The target is osmotically inducible protein OsmC from Hyphomicrobiaceae.

Target sequence: MIVTRSHAEPYAIEFSDGKHTGLADAIVADGGREAGFKPFALLEASLATCIAMTIRMYADRHGWALPGLEVRVKYDQSRADAPVLRYDIDFGTADLAPDIRERLLRVAQACPVHKALSNPMSVARSELVV

Starting antibody Fv, with heavy (HC) and light (LC) chains each numbered sequentially: VH: QVQLQHSGGGLEQPGGSLRISCAASGFTFDDSPVSWVRQAPGKGLQWVSTINDDGSQIHYADSVRGRFTVSRDTSKNMVYLQMNSLRVEDTALYYCVKDEDFNLFWGQGTLVTVSS VL: DIQMTQSPATLSVSPGETVTLSCRASQSLFFPAAWYRHKAGQAPMILVSGNGNPASGAPARFSGSGYGTEFTLTITSLQSEDFAVYYCLQNYNYPLTFGQGTKVEVK

Structure prediction before any mutation:
């Protein structure tokens, strides 16, 4: 579970799962200080890290080294009625046979965050909010 | 279509040894980890061992570590389980299982019986 | 080691019913549990892949859901071949571990 703590100054927000902390903030145009990630950057990071972890875990089971693995994610709003999270995977300098490369690209879809975001989702308040 | 053919099962005495094997047809083992999974009479499924694509990573269940050895032969498209120091509790139907993209493809199994 | 605990141990149902089987992991899993149907004298059949998607060739009546520690298998409109034992599996942390099984039997 993520819990937030506001700073006194607009609009930095600490967020934590109880063991790890991160920082979010608004851009200057919205009155923030850019001291942390924008909320949509955290959405992009959630997918990017999940894909990277999934590919690395799969490759490790096969004994394949992936030095320089990079995953890029962008929340694409070019169509306002159909926004898309787009991702690209760069294996860096890894010397991969073409069939192994294609397997790793398929494995990216096994990421649990990819699956969660690919299906309809509801947002609701908790019934026990005080 | 992947098919996994088992051989080498049978009856052995406690303390004895047995080798069981698994061959793929219509497919090669070179591109996937292979696991051995067993089911004792009246019991559930129990993982035994896994060997990765090139044999560089091998894992064993605690109950068989030091007694069983998994190996593979790429030229013969075979995976082997050498079972030493057999115990009565090793009596089970042994399955060879190919792990392909989070899917397990099961062979038909071979019976190993350990009794005095 | 990650323990996989299935419930119920036995389920008595009639053909055509819809049932839900549960599987609980002792630690949060990165990938969902896989699900298998095992009929006596046959090899286990994968129903839900370890990525949580329906397995290729699995009947459409089978669906998996859940993440973290709680996983379910739903079988809609039970068929005669569905009276069998069902197992969940986590297959990404060694040792690989199966649930103890749920027997689905005719009422």
């Amino acid at each position: 579970m993520i819990v937030t703590r506001s700073h006194a100054e607009p609009y930095a927000i600490e967020f934590s799962d109880g063991k790890h902390t991160g920082l979010a903030d608004a851009i200057v145009a919205d009155g923030g200080r850019e001291a942390g990630f924008k909320p949509f950057a955290l959405l992009e990071a959630s997918l990017a890290t999940c894909i990277a972890m999934t590919i690395r875990m799969y490759a490790d089971r096969h004994g394949w080294a992936l030095p320089g693995l990079e995953v890029r994610v962008k929340y694409d709003q070019s169509r306002a009625d159909a926004p898309v999270l787009r991702y690209d995977i760069d294996f860096g300098t890894a010397d991969l046979a073409p069939d192994i490369r294609e397997r790793l690209l398929r494995v990216a879809q096994a990421c649990p965050v990819h699956k969660a975001l690919s299906n309809p989702m509801s947002v609701a308040r908790s019934e026990l909010v005080v | 279509q992947v098919q996994l053919q088992h051989s080498g099962g049978g009856l052995e005495q406690p303390g004895g040894s047995l080798r069981i094997s698994c061959a793929a047809s219509g497919f090669t083992f070179d591109d996937s980890p292979v696991s051995w999974v067993r089911q004792a009479p009246g019991k559930g499924l129990q993982w035994v061992s896994t060997i990765n694509d090139d044999g560089s990573q091998i894992h064993y269940a605690d109950s068989v570590r030091g007694r069983f050895t998994v190996s593979r032969d790429t030229s013969k498209n075979m995976v082997y389980l050498q079972m030493n120091s057999l115990r009565v509790e090793d009596t089970a139907l042994y399955y060879c299982v190919k792990d392909e993209d989070f899917n397990l493809f099961w062979g038909q199994g071979t019976l190993v019986t350990v009794s005095s | 080691d990650i323990q996989m605990t299935q419930s119920p141990a036995t389920l008595s149902v009639s053909p055509g019913e819809t049932v839900t089987l549960s599987c609980r992991a002792s630690q949060s899993l990165f990938f969902p549990a896989a699900w298998y149907r095992h009929k006596a004298g046959q090899a286990p059949m994968i129903l839900v892949s370890g990525n949580g998607n329906p397995a290729s060739g699995a009947p459409a009546r089978f669906s998996g859901s859940g993440y973290g520690t709680e996983f379910t298998l739903t079988i809609t409109s039970l068929q005669s071949e569905d009276f069998a034992v069902y197992y969940c599996l986590q297959n990404y942390n060694y040792p690989l571990t199966f649930g103890q099984g749920t027997k689905v039997e005719v009422k």

All structures and outcomes below are computed predictions, not experimental measurements.

## Design 1

LC Asn53Asp/Tyr92Phe is predicted to improve binding over the starting Fv. In CDR-L2, Asn53 only grazes target Lys115, whereas Asp53 forms a salt bridge with it. CDR-L3 residue 92 skims target Arg61 with or without its hydroxyl, and LC Phe31 loses its packing against target Pro112. The new charge pair is the likeliest source of the gain, although neither mutation is tested alone. This design becomes the template, the basis for further mutation and comparison.

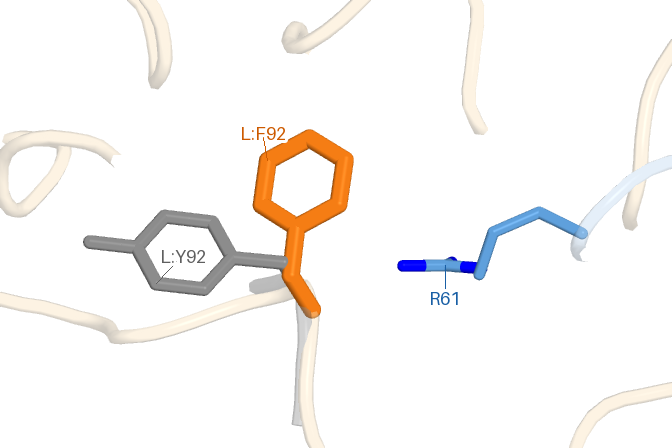
LC Tyr92Phe beside target Arg61, with the old side chain gray, the new one orange and the target's residues blue. These views use one predicted model apiece and draw its polar contacts as dashes; the text follows the consensus of the predictions, so the two can differ.

## Design 2

With LC Asn51Asp/Leu96Glu, computed binding is essentially unchanged. Asp51 keeps the CDR-L2 packing against target Ala110 and Lys115 and adds a salt bridge to the lysine. Glu96 pairs with target Arg61, where leucine has no stable contact. Both basic residues already have acidic partners, which may limit the value of another. The template stays.

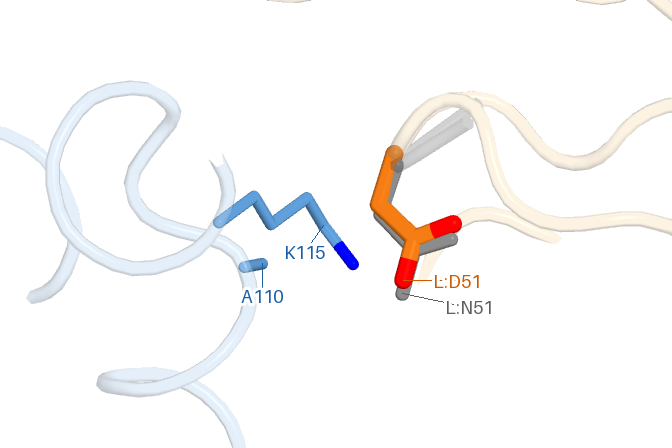
LC Asn51Asp with target Ala110 and Lys115.

## Design 3

HC Asn52Asp with LC Phe31Leu/Asn51Tyr/Asn91Trp is predicted to bind far worse. No reliable complex emerges, so the new contacts are unknown. In the template, LC Phe31 rests on target Thr54 and Ala110, LC Asn51 lies against Ala110 and Lys115, and LC Asn91 hydrogen-bonds to Arg61 through the backbone. HC Asn52 only brushes the target. Lost aromatic packing or crowding by the two large rings could be responsible.

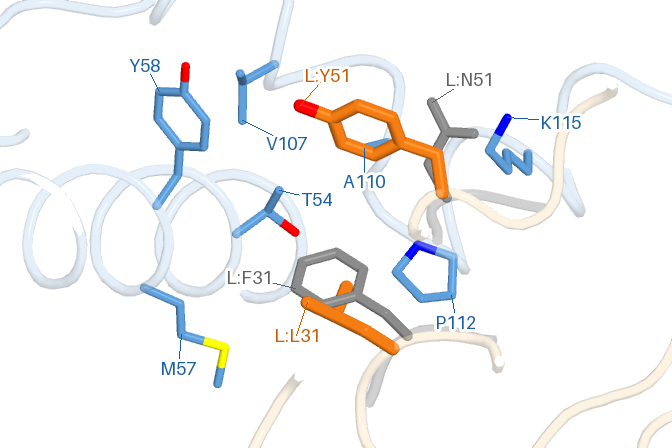
LC Phe31Leu/Asn51Tyr laid onto the template's pose, near target Thr54, Tyr58, Ala110 and Lys115.

## Design 4

HC Asp53Trp with LC Phe92Tyr is predicted to impair binding. In CDR-H2, Asp53 packs against and hydrogen-bonds to target His62. Tryptophan instead bonds to the histidine's backbone and leans on target Trp64, while LC Tyr92 reaches target Met57. HC Asp31 also loses a backbone hydrogen bond to target Arg103 and approaches the like-charged target Asp99. The added aromatic contacts apparently do not repay the disturbed polar ones.

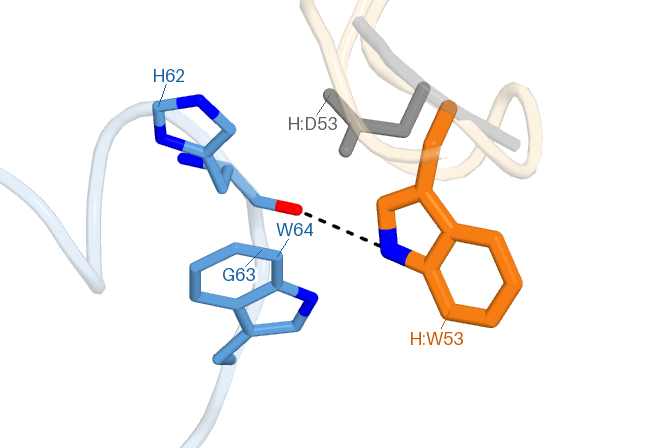
HC Asp53Trp with target His62, Gly63 and Trp64.

## Design 5

Computed binding goes down sharply for HC Asp53Gln/Gln57Tyr/Asp101Ala with LC Phe31Leu, and the binder's placement becomes uncertain. In the template, CDR-H3 Asp101 packs against and hydrogen-bonds to target Tyr58 and forms a salt bridge with Arg103. Alanine can supply neither polar interaction. The residues contacting target His62 (HC Asp53), the Asp60 backbone (HC Gln57), and Thr54 and Ala110 (LC Phe31) change too, so no single cause can be assigned.

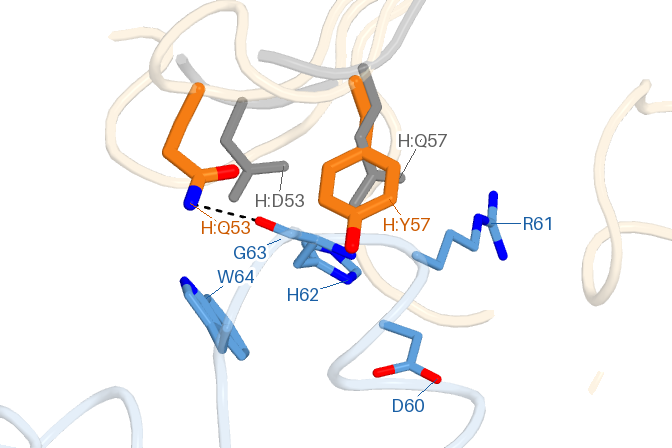
HC Gln57Tyr/Asp53Gln near target Asp60, Arg61, His62 and Trp64.

## Design 6

HC Gln57Tyr with LC Phe31Trp is predicted to bind much worse. Tyr57 gives up the hydrogen bond to the target Asp60 backbone and finds no lasting replacement. In CDR-L1, Trp31 still packs on target Thr54 but trades Ala110 for Arg61. This shift suggests that the larger indole fits poorly where the phenyl ring sits, though the HC mutation may contribute.

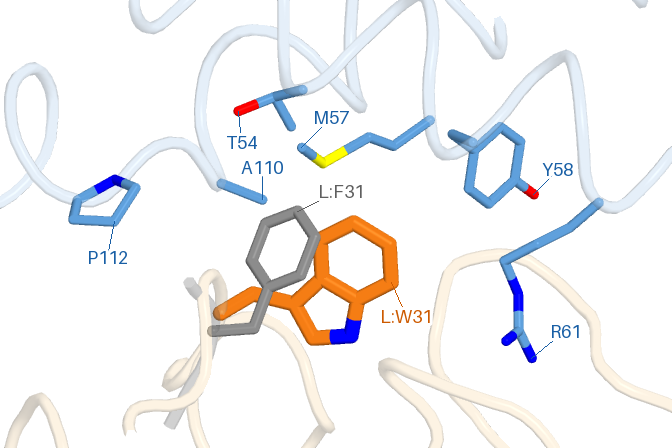
LC Phe31Trp among target Thr54, Tyr58, Arg61 and Ala110.

## Design 7

HC Asp53Asn/Phe102Ile with LC Asp53Leu/Asn91Leu is predicted to impair binding severely, and no dependable pose results. In the template, CDR-H3 Phe102 covers a hydrophobic patch of target Tyr58, Val107 and Ala110, which a shorter, branched isoleucine may fill less well. LC Leu53 cannot form the salt bridge to target Lys115. The residues hydrogen-bonded to target His62 and Arg61 are also replaced, so several losses may combine.

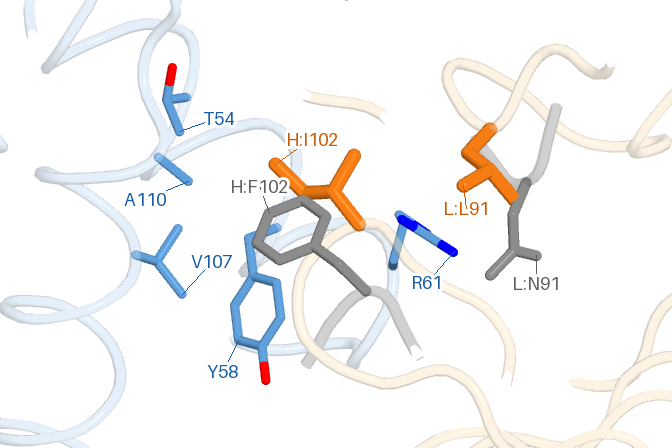
HC Phe102Ile and LC Asn91Leu near target Tyr58, Arg61, Val107 and Ala110.

## Design 8

HC Pro33Leu with LC Phe92Arg leaves computed binding about level. In CDR-H1, leucine extends proline's packing from target His62 to Arg61 as well. LC Arg92 loses the phenylalanine's faint contact with Arg61, and HC Asp31 nears target Asp99. Small gains and losses may cancel, and the template is kept.

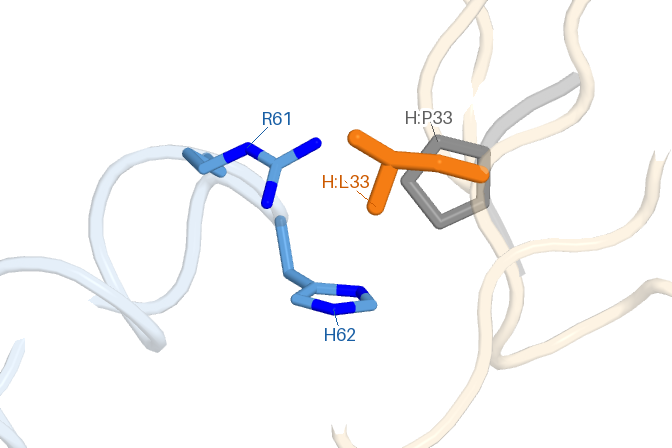
HC Pro33Leu with target Arg61 and His62.

## Design 9

For LC Asn51Leu/Asp53Tyr, computed binding goes down steeply. Leu51 packs on target Ala110 and makes a backbone hydrogen bond with Lys115. Tyr53 lies against both and bonds to the target Gln109 backbone. However, the Lys115 salt bridge disappears, and HC Phe102 loses contact with Ala110. This part of the target seems to favor negative charge over added bulk.

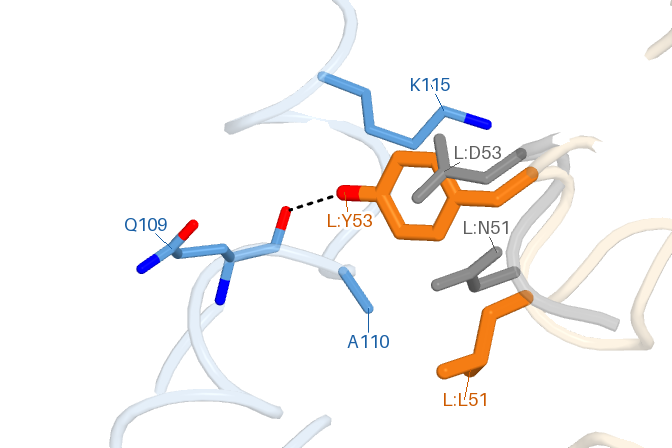
LC Asn51Leu/Asp53Tyr with target Gln109, Ala110 and Lys115.

## Design 10

HC Pro33Ile/Gln57Leu/Asp99Glu with LC Asn51Asp is predicted to bind better. Ile33 packs on target Arg61 as well as His62, Glu99 preserves the CDR-H3 salt bridge to Arg61, and LC Asp51 adds a second one to target Lys115. Leu57 gives up the bond to the target Asp60 backbone and only skims the helix end, while HC Asn52 gains a hydrogen bond to the His62 backbone.

No mutation can be credited alone: LC Asn51Asp and similar packing at HC 33 bring no net gain in designs 2 and 8. All four mutations are carried into the new template.

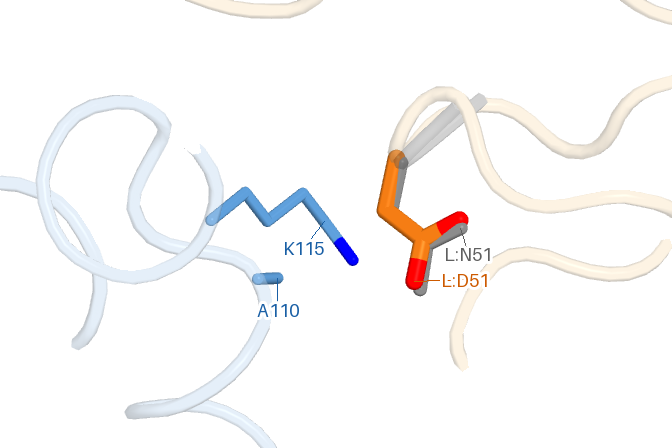
LC Asn51Asp beside target Ala110 and Lys115.

## Design 11

HC Ser32Tyr with LC Asn91Ser is predicted to have little effect on binding. HC residue 32 makes no consistent target contact in either form. LC Asn91 only grazes target Arg61 in this template, as does serine, so little seems at stake at either position. Neither mutation is kept.

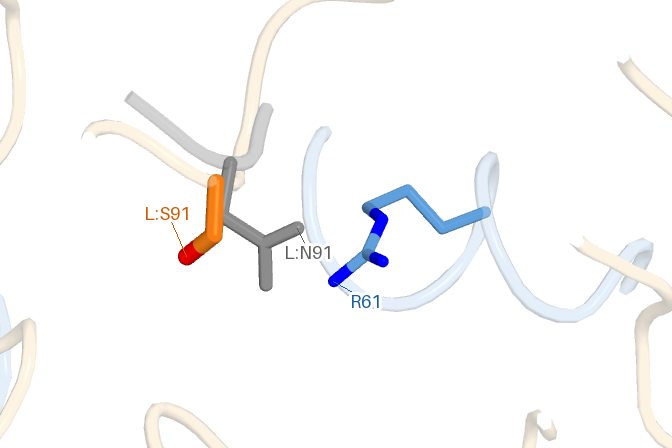
LC Asn91Ser near target Arg61.

## Design 12

With HC Leu57Gln/Glu99Asp and LC Asp51Asn/Asp53Ser, computed binding goes down. Gln57 recovers its bond to the target Asp60 backbone, Asp99 still pairs with target Arg61, and HC Asn52 moves its hydrogen bond from the His62 backbone to that of Arg61. Target Lys115 loses both salt bridges, keeping only packing from Asn51 and a hydrogen bond from Ser53. Neutralizing CDR-L2 is a plausible cause, though it is not isolated.

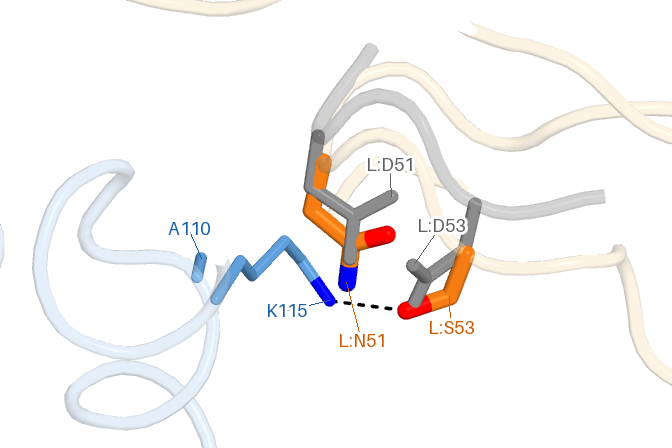
LC Asp51Asn/Asp53Ser with target Ala110 and Lys115.

## Design 13

HC Asp53Tyr/Phe102Tyr with LC Phe30Tyr/Phe92Trp is predicted to bind far worse, and the complex cannot be modelled with confidence. In the template, LC Phe30 sits against target Met53, Thr54, Met57 and Pro112. Both it and HC Phe102 occupy largely nonpolar surfaces, where an added hydroxyl could be costly to bury. The larger side chains beside target His62 (HC 53) and Arg61 (LC 92) may also interfere.

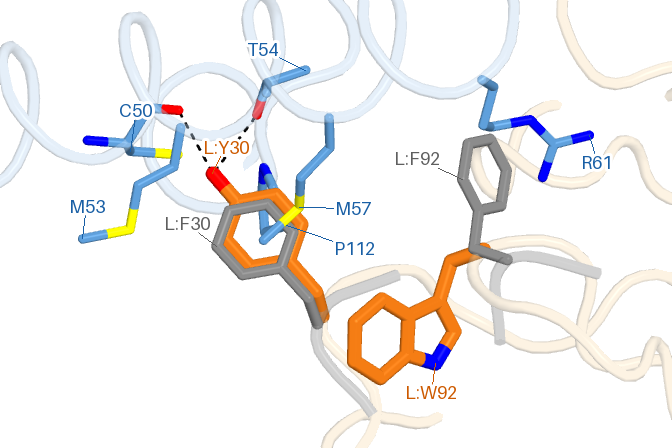
LC Phe30Tyr/Phe92Trp near target Met53, Thr54, Met57, Arg61 and Pro112.

## Design 14

HC Leu57Ile with LC Phe31Ser/Asn91Pro/Phe92Arg is predicted to impair binding greatly. Ile57 and Pro91 remain as marginal as the residues they replace. Ser31 abandons the packing on target Thr54 and Ala110, Arg92 loses that on Arg61, and LC Asp51 exchanges its Lys115 salt bridge for a backbone hydrogen bond. Because Arg92 is tolerated in design 8, removal of the Phe31 ring is the stronger suspect, although proline could also distort CDR-L3.

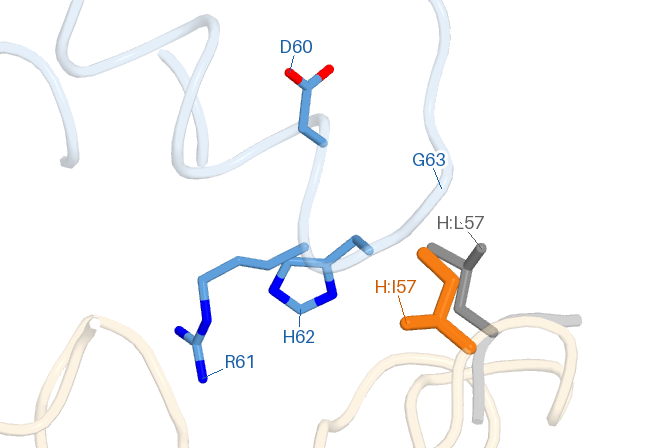
HC Leu57Ile near target Asp60, Arg61, His62 and Gly63.

## Design 15

HC Asp53Ser/Glu99Leu is predicted to bind worse. Serine loses the hydrogen bond and packing with target His62, and leucine cannot pair with the charge of target Arg61. HC Asp31 gains a salt bridge to target Arg103 and HC Leu57 settles against Gly63, but these apparently fail to replace the two acidic contacts.

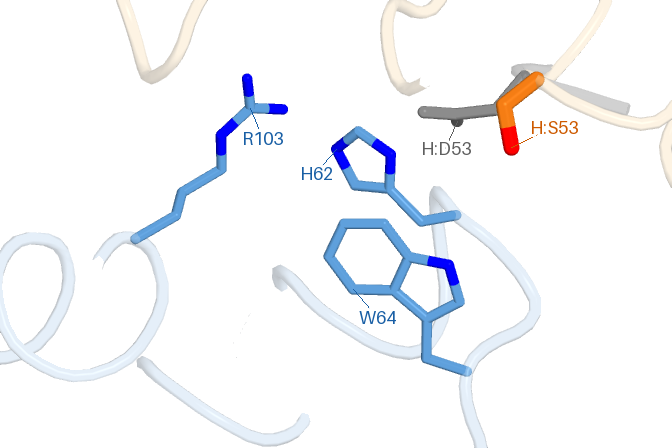
HC Asp53Ser with target His62, Trp64 and Arg103.

## Design 16

Computed binding holds roughly steady with HC Asp30Gly and LC Asn91Ser. Neither aspartate nor glycine at HC 30 engages the target, and Ser91 again only brushes target Arg61. Both mutations appear peripheral, and the template is unchanged.

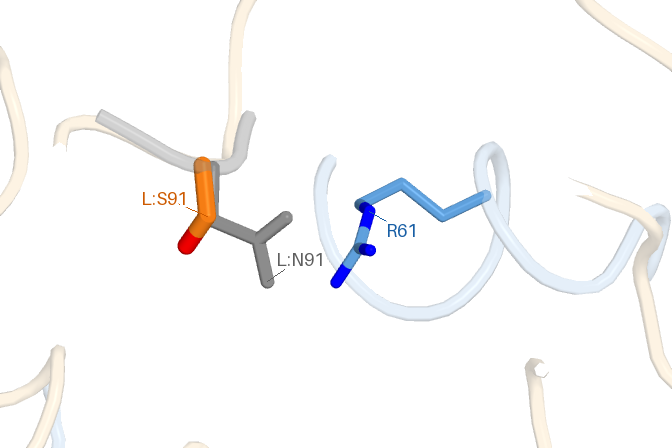
LC Asn91Ser beside target Arg61.

## Final design and target preferences

Design 10 is the best overall. It has a confidently modelled interface and is predicted to bind better than the starting Fv, from which it differs by HC Pro33Ile/Gln57Leu/Asp99Glu and LC Asn51Asp/Asn53Asp/Tyr92Phe.

Final sequence: VH: QVQLQHSGGGLEQPGGSLRISCAASGFTFDDSIVSWVRQAPGKGLQWVSTINDDGSLIHYADSVRGRFTVSRDTSKNMVYLQMNSLRVEDTALYYCVKEEDFNLFWGQGTLVTVSS VL: DIQMTQSPATLSVSPGETVTLSCRASQSLFFPAAWYRHKAGQAPMILVSGDGDPASGAPARFSGSGYGTEFTLTITSLQSEDFAVYYCLQNFNYPLTFGQGTKVEVK

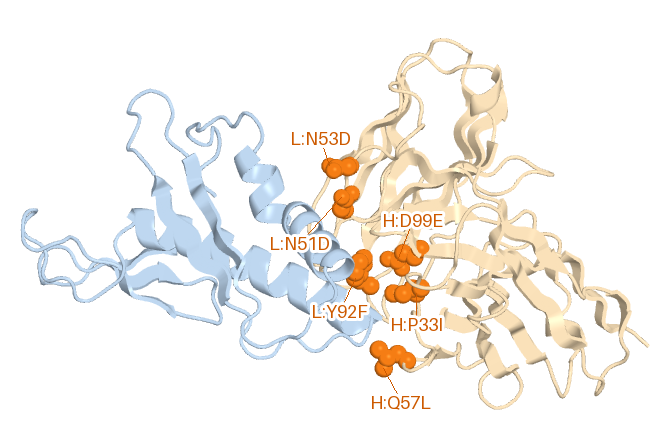
The final complex, with the target pale blue, the binder pale orange and the side chains that differ from the start as orange spheres.

The predictions favor phenylalanine at LC 30, LC 31 and HC 102, covering the helical target surface formed by Met53, Thr54, Met57, Tyr58, Val107, Ala110 and Pro112. Around this core they favor acidic side chains: LC Asp53 and Asp51 for target Lys115, HC Glu99 or Asp99 for Arg61, HC Asp101 for Tyr58, Arg103 and Arg106, and HC Asp53 for His62. An aliphatic residue at HC 33 fits against target Arg61 and His62, while HC 30, HC 32 and LC 91 tolerate the substitutions of designs 11 and 16.

The predictions disfavor replacing the core phenylalanines, even with other aromatics, neutralizing the acidic contacts, or placing bulky residues at HC 53, LC 51 or LC 53. Extra salt bridges do not by themselves ensure a gain. Because every design combines mutations, these preferences for individual positions remain inferences.